# Side-chain requirements for a minibinder against GlpE

A tryptophan on a surface loop is the most distinctive residue of the site examined here on the bacterial thiosulfate sulfurtransferase GlpE. The site also includes a helical stretch of methionine, phenylalanine and glutamate side chains, a pair of loop histidines and the end of the chain. The binder is a helical protein of 73 residues. All structures and outcomes below come from computational prediction, and none has been tested experimentally.

Target sequence: MRHLNPKEAYDFLQANPEAVFIDVRSEMEHMFVGHPRGSILIPWVDGPDWEINPHFVAHVRKAASVNRPIVLICRSGRRSADAGLVLENAGLSDIYNVAHGFEGDLDDTHHRNSHNGWRFDGLPWAQT

Starting binder sequence: QSRIERLFEEKKSLIRRIAREVRSPNLKRKLRNLRFFLEREIREAEDDEDLIEKLKEIIKTAKRFLRYVRRSQ

Predicted starting complex, target first:
């Protein structure tokens, strides 16, 4: 699995239109925090119990088909890295993780979107 | 403290209004998930200033969800 910062991931997605861009966050994060444009939502964890989606690999296979690059994004890169390892263990390859994610890392005052992340970098995004 | 109390009452009032307007099972599920998401945000607050900022954002989010419910029904 390879790790790209948000700008590198954006450039990769522009250069590789066959790649599948997957947001692995919860539905509520996708709707109300916002999400990267061009991503599809396949949650890694969601719901009140924050449980791993038991159908995650199957949903990714359906979305990505054979031999498409897969770009994964979450809040700050951790959930998407875990999701990527599960995909690799299931036999998928050509997987990219977006380092720092959509919202970026926590700063010294415990805020996000302050120094890194997809949204901080000014990359295309939307919310409900 | 009274500012925090007013923000909590505004949040509670909005959630009750949304609950009265939601009719479909899909929207009821989304409301349940929204409530858990918002509770998680509140628990992450470090101090009163952070809590005030989170509550303001929560109120904006609840208002957007109410508009979403009204568009969807």
């Amino acid at each position: 699995m390879r790790h790209l910062n948000p700008k590198e991931a954006y450039d990769f997605l522009q250069a590789n239109p066959e790649a599948v861009f997957i947001d692995v966050r919860s539905e509520m994060e996708h709707m109300f925090v916002g999400h990267p444009r061009g991503s599809i939502l396949i949650p890694w964890v969601d719901g009140p119990d924050w449980e791993i989606n038991p159908h995650f690999v199957a949903h990714v296979r359906k979305a990505a088909s054979v031999n498409r690059p897969i770009v994964l994004i979450c809040r700050s890169g951790r959930r998407s890295a875990d999701a990527g390892l599960v995909l690799e263990n299931a036999g998928l390859s050509d997987i990219y993780n977006v380092a720092h994610g959509f919202e970026g890392d926590l700063d010294d005052t415990h805020h996000r979107n302050s120094h890194n992340g997809w949204r901080f970098d000014g990359l295309p995004w939307a919310q409900t | 403290q009274s500012r925090i109390e007013r923000l909590f009452e505004e949040k509670k009032s909005l959630i009750r209004r949304i609950a009265r307007e939601v009719r479909s099972p899909n929207l009821k599920r989304k409301l349940r998930n929204l409530r858990f998401f918002l509770e998680r945000e509140i628990r992450e607050a470090e101090d009163d200033e952070d809590l005030i900022e989170k509550l303001k954002e929560i109120i904006k989010t609840a208002k957007r969800f109410l508009r979403y419910v009204r568009r969807s029904q």

In the starting model, the binder engages the target mainly through its second and third helices. From helix 2, R29 and K30 form salt bridges with target E27, while K30, N33, L34 and F37 gather around target M28. Binder F36 and R40 rest against target P48 and W50, respectively. From helix 3, T61, R64 and F65 meet target F32, and Y68 lies against target M31 and T128.

Substitutions always refer to the binder. Each variant is built from and compared with the parent sequence, meaning the best-ranked design at that point.

## 1. R71Q

R71Q leaves the ranking essentially unchanged. The helix 3 arginine only grazes target T128, and the shorter, neutral glutamine has no persistent contact with the target. Binder R64 gains a contact with target Q127. The positive charge at this peripheral position appears dispensable, but removing it brings no advantage, so the parent sequence is kept.

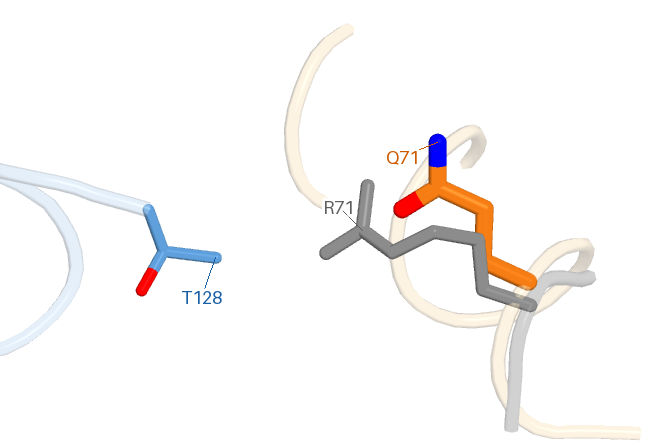
R71Q beside target T128, with the old side chain in gray, the new one in orange and the target residue in blue. In every panel, a dashed line is a polar contact in that particular model; the text follows the consensus of the predictions, so the two can differ.

## 2. F37R

The predicted effect of F37R is strongly negative. In the parent sequence, this helix 2 phenylalanine lies against target M28 and E29, whereas the arginine variant cannot be placed reliably on the target. Arginine could in principle pair with E29, but the result suggests that a broad, nonpolar ring beside the methionine is worth more than that possible salt bridge.

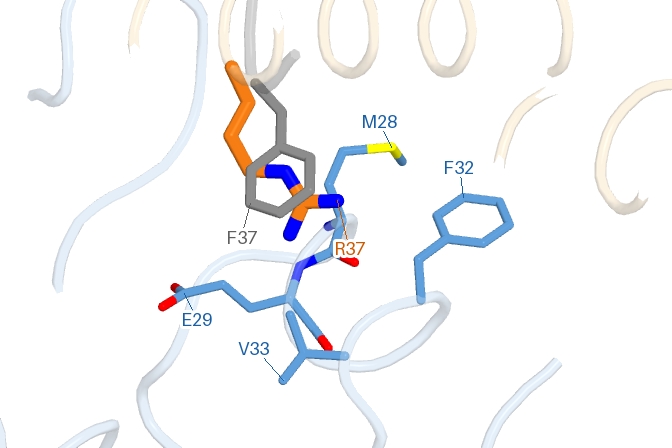
F37R with target M28, E29, F32 and V33, the variant being superimposed on the pose of the earlier design.

## 3. N33R

N33R ranks worse than the parent sequence. The asparagine, on helix 2, touches target M28; with arginine, the binding mode becomes uncertain. A positive charge might seem well suited to the neighborhood of target E27, so the bulky guanidinium group may be hard to accommodate in this background. Without a dependable model of the complex, that remains conjecture.

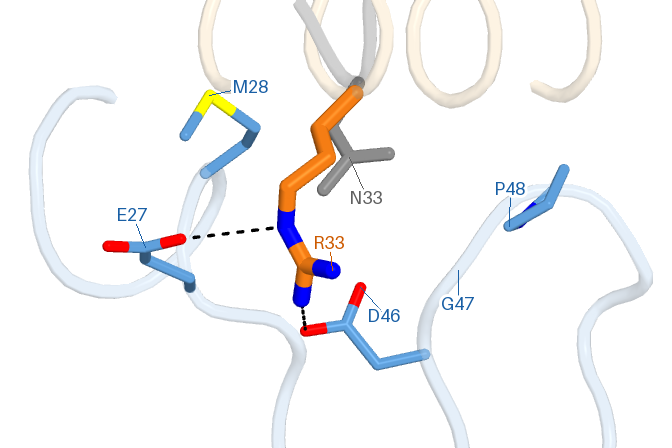
N33R near target E27, M28, D46, G47 and P48.

## 4. E41D

Predicted affinity decreases with E41D. The helix 2 glutamate makes marginal contact with target R75, which the aspartate does not maintain, and binder K30 also loses its contact with target M28. Aspartate keeps the charge but is one methylene shorter and less favorable in a helix. Reduced reach or a less stable helix could therefore underlie the decline.

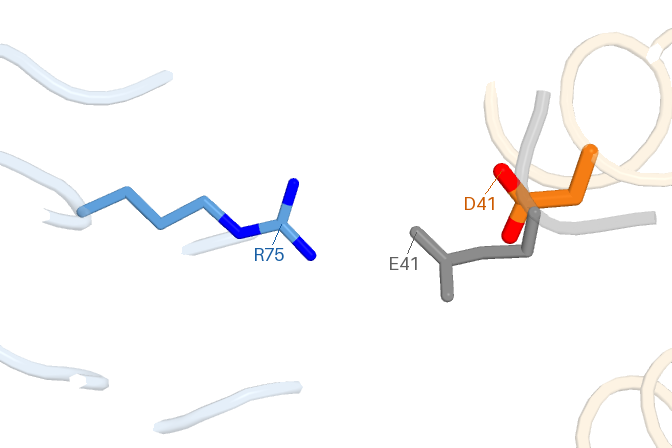
E41D and target R75.

## 5. E41S/R64Y

The double variant E41S/R64Y underperforms in silico by a wide margin. Serine removes the acid near target R75. Tyrosine replaces a helix 3 arginine that lies against target F32 and hydrogen-bonds to the backbone of target F32 and T128. No trustworthy arrangement of the complex emerges, and this variant alone cannot apportion the loss between the substitutions.

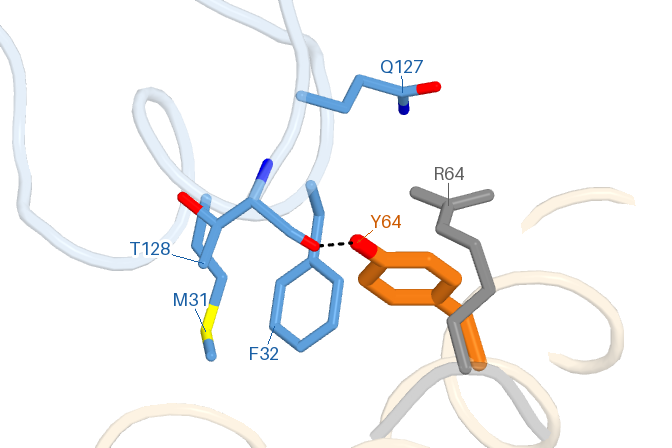
The R64Y substitution with target M31, F32, Q127 and T128.

## 6. R29I/F37I

R29I/F37I is expected to be a weaker binder than the parent sequence. The first substitution removes a salt bridge to target E27, and the second replaces the ring against target M28 and E29 with a smaller, branched side chain. The placement of the variant is uncertain. Isoleucine keeps position 37 hydrophobic and may lack the necessary shape, but the missing salt bridge is an equally possible cause.

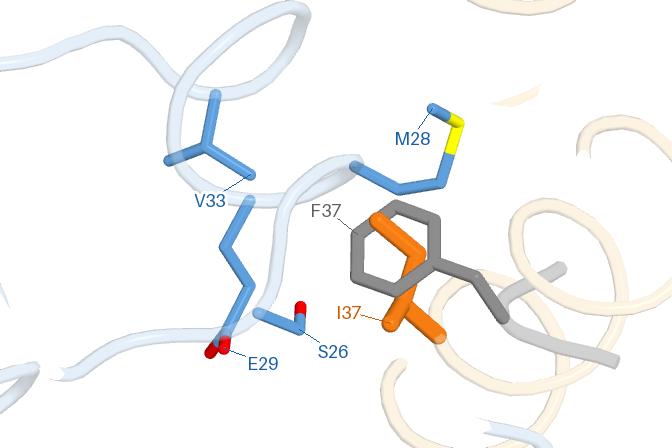
The F37I substitution with target S26, M28, E29 and V33.

## 7. K30R/L34V

Although both substitutions are chemically conservative, K30R/L34V ranks far worse. In the parent sequence, K30 pairs with target E27 and leans on M28, while L34, one helical turn away, contacts target M28 and F32. The variant has no well-defined position on the target. Arginine enlarges the charged group and valine shortens the hydrophobic reach, so either could disturb a close fit around the methionine.

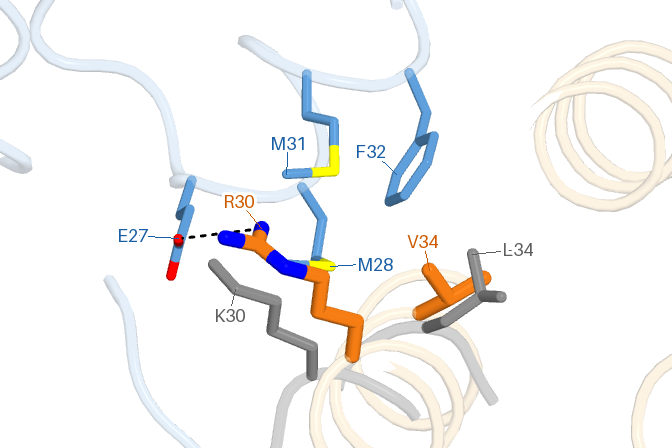
K30R/L34V with target E27, M28, M31 and F32.

## 8. K30S

K30S causes a large drop in predicted affinity. Serine has neither the charge to pair with target E27 nor the aliphatic length to cover M28, and the binder can no longer be positioned with confidence. Because this is a single substitution, it indicates that the lysine itself matters. The starting design remains the parent sequence.

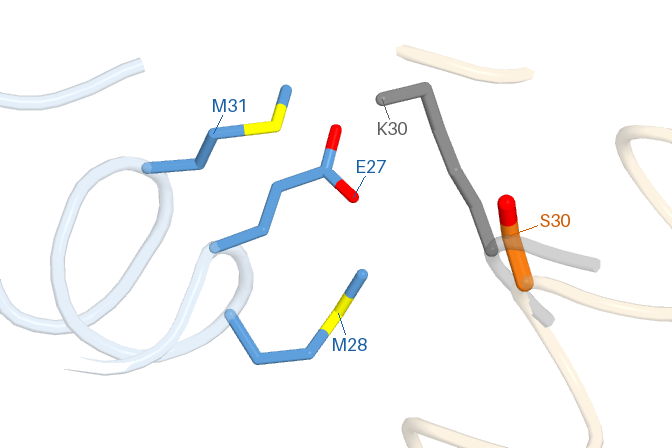
K30S with target E27, M28 and M31.

## 9. N33E/F36A

For N33E/F36A, the predicted effect is negative. Binder E33 still touches target M28 but brings a negative charge close to target E27, while A36 retains the contact that phenylalanine made with target P48.

Several other interactions disappear: the salt bridge from binder R29 to target E27, the contact of binder K30 with target M28, and the hydrogen bond from binder R64 to the target F32 backbone. Binder Y68 gains a contact with F32, but binder K54 approaches the similarly charged target R75. Repulsion at E27 is a plausible cause, although the two substitutions are not separated.

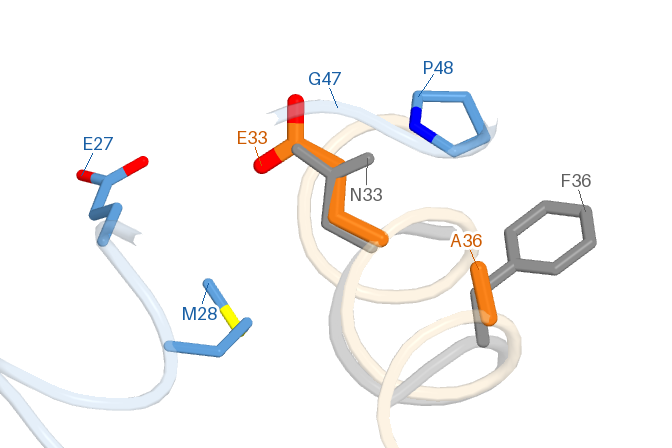
N33E/F36A with target E27, M28, G47 and P48.

## 10. F36G

F36G outperforms the parent sequence in silico. Removing this helix 2 ring leaves only a faint contact with target P48. Elsewhere, binder N33 now meets target G47, F37 reaches target V33, and R64 gains target Q127 while losing its hydrogen bond to the F32 backbone.

Glycine usually destabilizes a helix, so the gain probably comes from the interface, where removing bulk may let helix 2 settle closer to the target loop. If so, any similar benefit from alanine in the preceding variant could have been masked by N33E. F36G is carried forward.

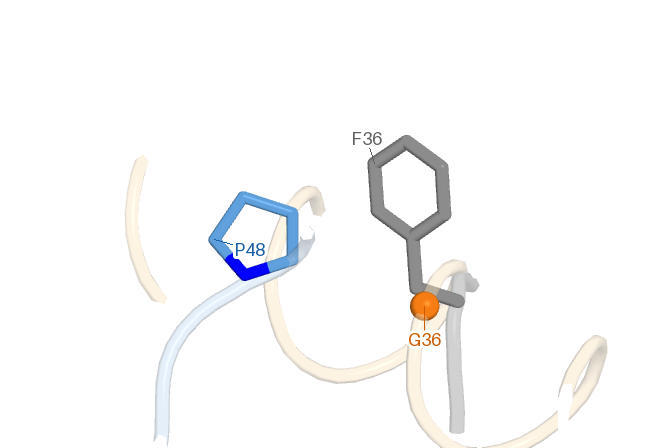
F36G beside target P48.

## 11. N33K

On the new parent sequence, N33K produces a large increase in predicted affinity. Asparagine here contacts only target G47. Lysine extends along target E27, M28, D46 and G47 and forms salt bridges with both E27 and D46, while binder F37 loses its contact with target V33.

A slender, flexible chain ending in a positive charge seems well matched to these two acids, which also fits the poor showing of the variant containing N33E. Charge alone does not explain the result, since N33R ranked worse. Arginine may have the wrong shape, or it may have been hindered by F36, which was then still present. The parent sequence becomes N33K/F36G.

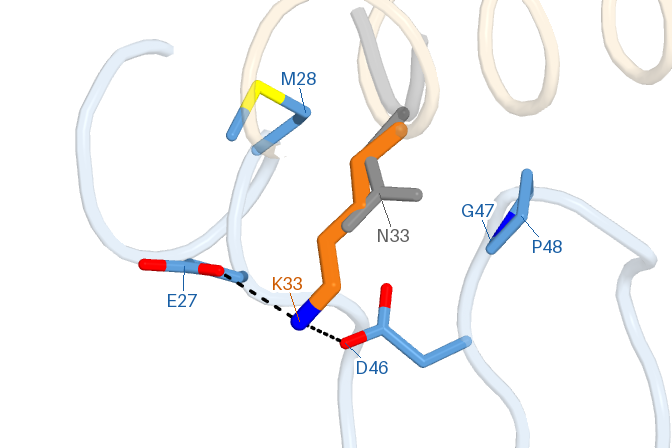
N33K with target E27, M28, D46, G47 and P48.

## 12. R71H

R71H ranks worse than the parent sequence. As with glutamine earlier, the slight contact with target T128 is lost and nothing replaces it. Since that loss was harmless in R71Q, the contacts do not explain this decline. The lower helix propensity of histidine is one possibility, and R71 is retained.

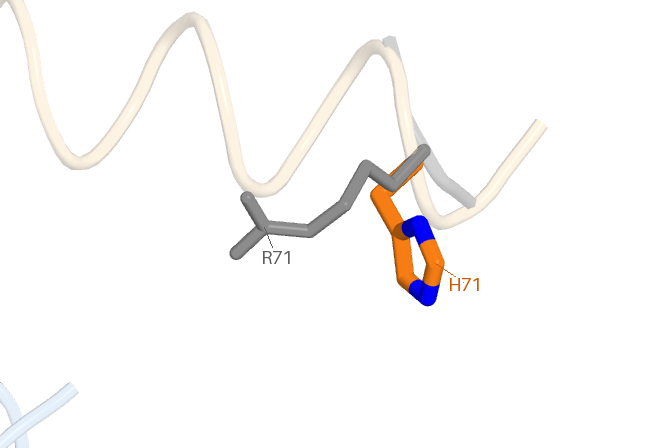
R71H, with the earlier binder superimposed on the new pose and no target residue near enough to be shown.

## 13. R40Y/T61V

R40Y/T61V is expected to be a stronger binder. On helix 2, tyrosine takes over the contact that arginine made with target W50. On helix 3, valine brushes target F32 and V33 just as lightly as threonine did.

The contact partners are thus unchanged, but their chemistry differs. Tyrosine offers an aromatic face to the tryptophan, and valine replaces a hydroxyl with a methyl group beside a hydrophobic patch. Either or both could supply the gain. The pair is carried forward, giving the parent sequence N33K/F36G/R40Y/T61V.

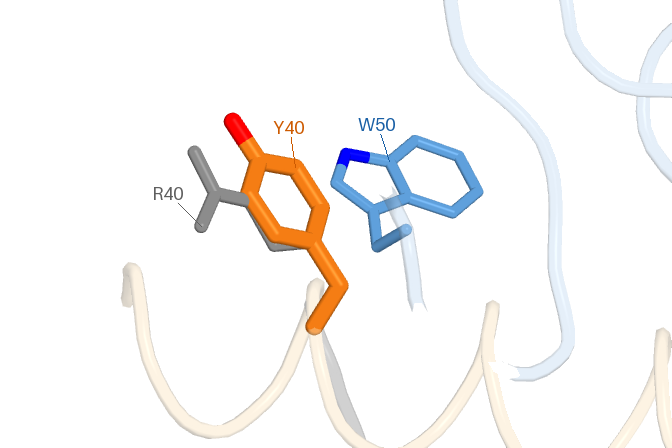
The R40Y substitution beside target W50.

## 14. E53H/Y68Q

The ranking falls sharply with E53H/Y68Q, both on helix 3. Binder E53 lies against target H110 and H111 and hydrogen-bonds to H111; histidine stays against both residues but bonds to the H110 backbone instead. Binder Y68 spans target M31, F32 and T128, whereas glutamine keeps only F32 and T128. A contact gained between binder K30 and target M28 evidently does not compensate. The altered hydrogen bond and the missing ring are both candidate causes.

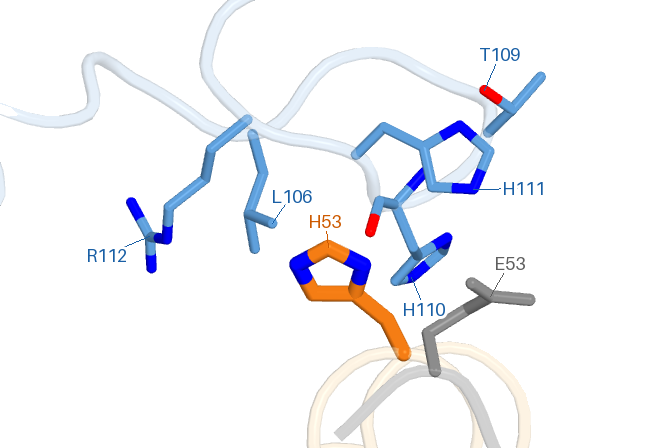
The E53H substitution with target L106, T109, H110, H111 and R112.

## 15. I15M

I15M has no appreciable predicted effect. Position 15 lies on helix 1, where neither isoleucine nor methionine makes lasting contact with the target. Exchanging one hydrophobic side chain for another away from the interface appears to be tolerated, and the parent sequence stays as it is.

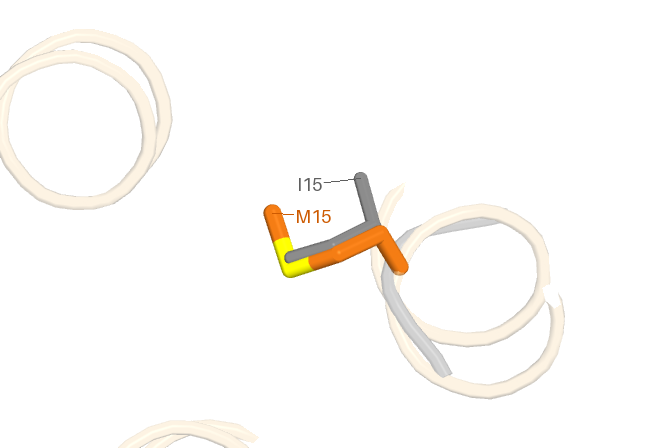
I15M, with no target residue close enough to appear.

## 16. Y68E

Y68E is expected to be a much weaker binder. Like glutamine at this position, glutamate keeps the contacts with target F32 and T128 but loses M31. It also places a charge beside a largely nonpolar surface. The shared loss suggests that the tyrosine ring is needed to cover the methionine and phenylalanine together, and that Y68Q may account for much of the decline in E53H/Y68Q.

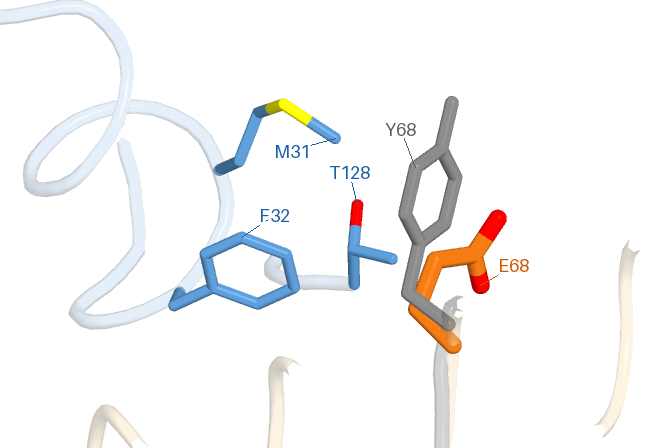
Y68E with target M31, F32 and T128.

## 17. R64Y

Taken alone, R64Y strongly underperforms the parent sequence in silico. The arginine contacts target F32 and Q127 and hydrogen-bonds to the backbone of T128, while tyrosine retains only F32. A rigid ring apparently cannot replace a flexible hydrogen-bond donor that reaches the end of the target chain. This substitution could also explain the poor result for E41S/R64Y, although that variant had a different parent.

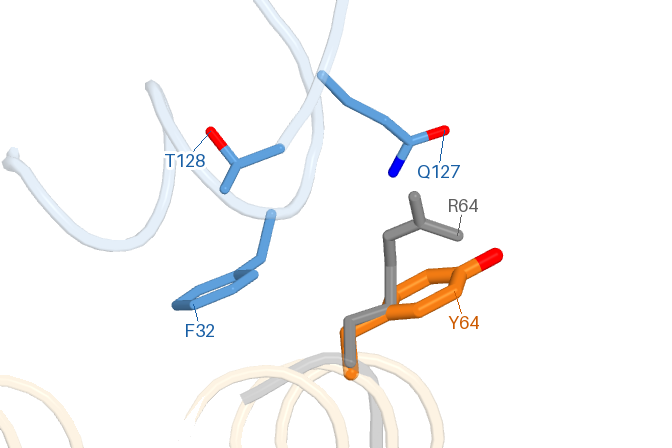
R64Y with target F32, Q127 and T128.

## The resulting design and what the site favors

The best design overall is N33K/F36G/R40Y/T61V. It ranks far better than the starting design, and its interface is predicted with confidence.

Final binder sequence: QSRIERLFEEKKSLIRRIAREVRSPNLKRKLRKLRGFLEYEIREAEDDEDLIEKLKEIIKVAKRFLRYVRRSQ

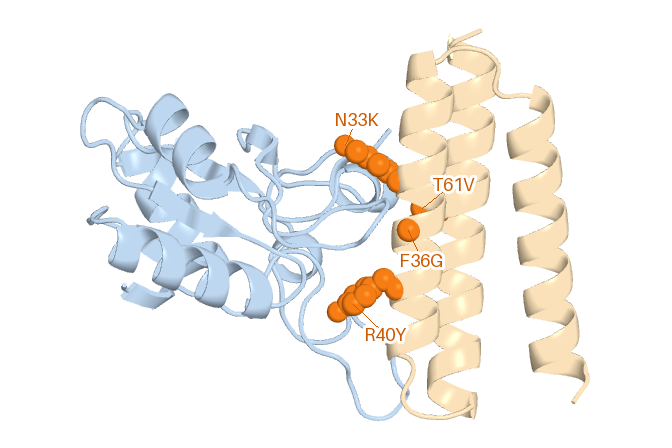
The final complex, with the target in pale blue, the binder in pale orange and the side chains that differ from the starting design as orange spheres.

The predictions favor a hydrophobic center bordered by well-placed charges. At the center, binder L34, F37 and F65 cover target M28, while F65 and Y68 meet target F32 and Y68 extends to M31. Aromatic side chains are preferred at positions 37 and 68; the roles of L34 and F65 rest mainly on their modelled contacts.

On the acidic side, the predictions favor lysines at binder positions 30 and 33, both paired with target E27 and the latter also with D46. Glycine is preferred to phenylalanine at position 36, beside target P48. Tyrosine at 40, against target W50, and valine at 61 are supported only as a pair.

Around the rest of the rim, arginine is favored at binder position 64 to reach target Q127 and T128, and glutamate at 41, which forms a salt bridge with target R75 in the final model. Binder D50 and E53 meet the target's histidine loop, though neither is tested alone. Binder K54 remains close to the positive charge of R75, an unresolved mismatch.

The predictions argue against charged or polar replacements for the rings at 37 and 68, shortening K30 or E41, and tyrosine at 64. They also suggest avoiding an acid at position 33, next to target E27, and caution against assuming that arginine can stand in for lysine there.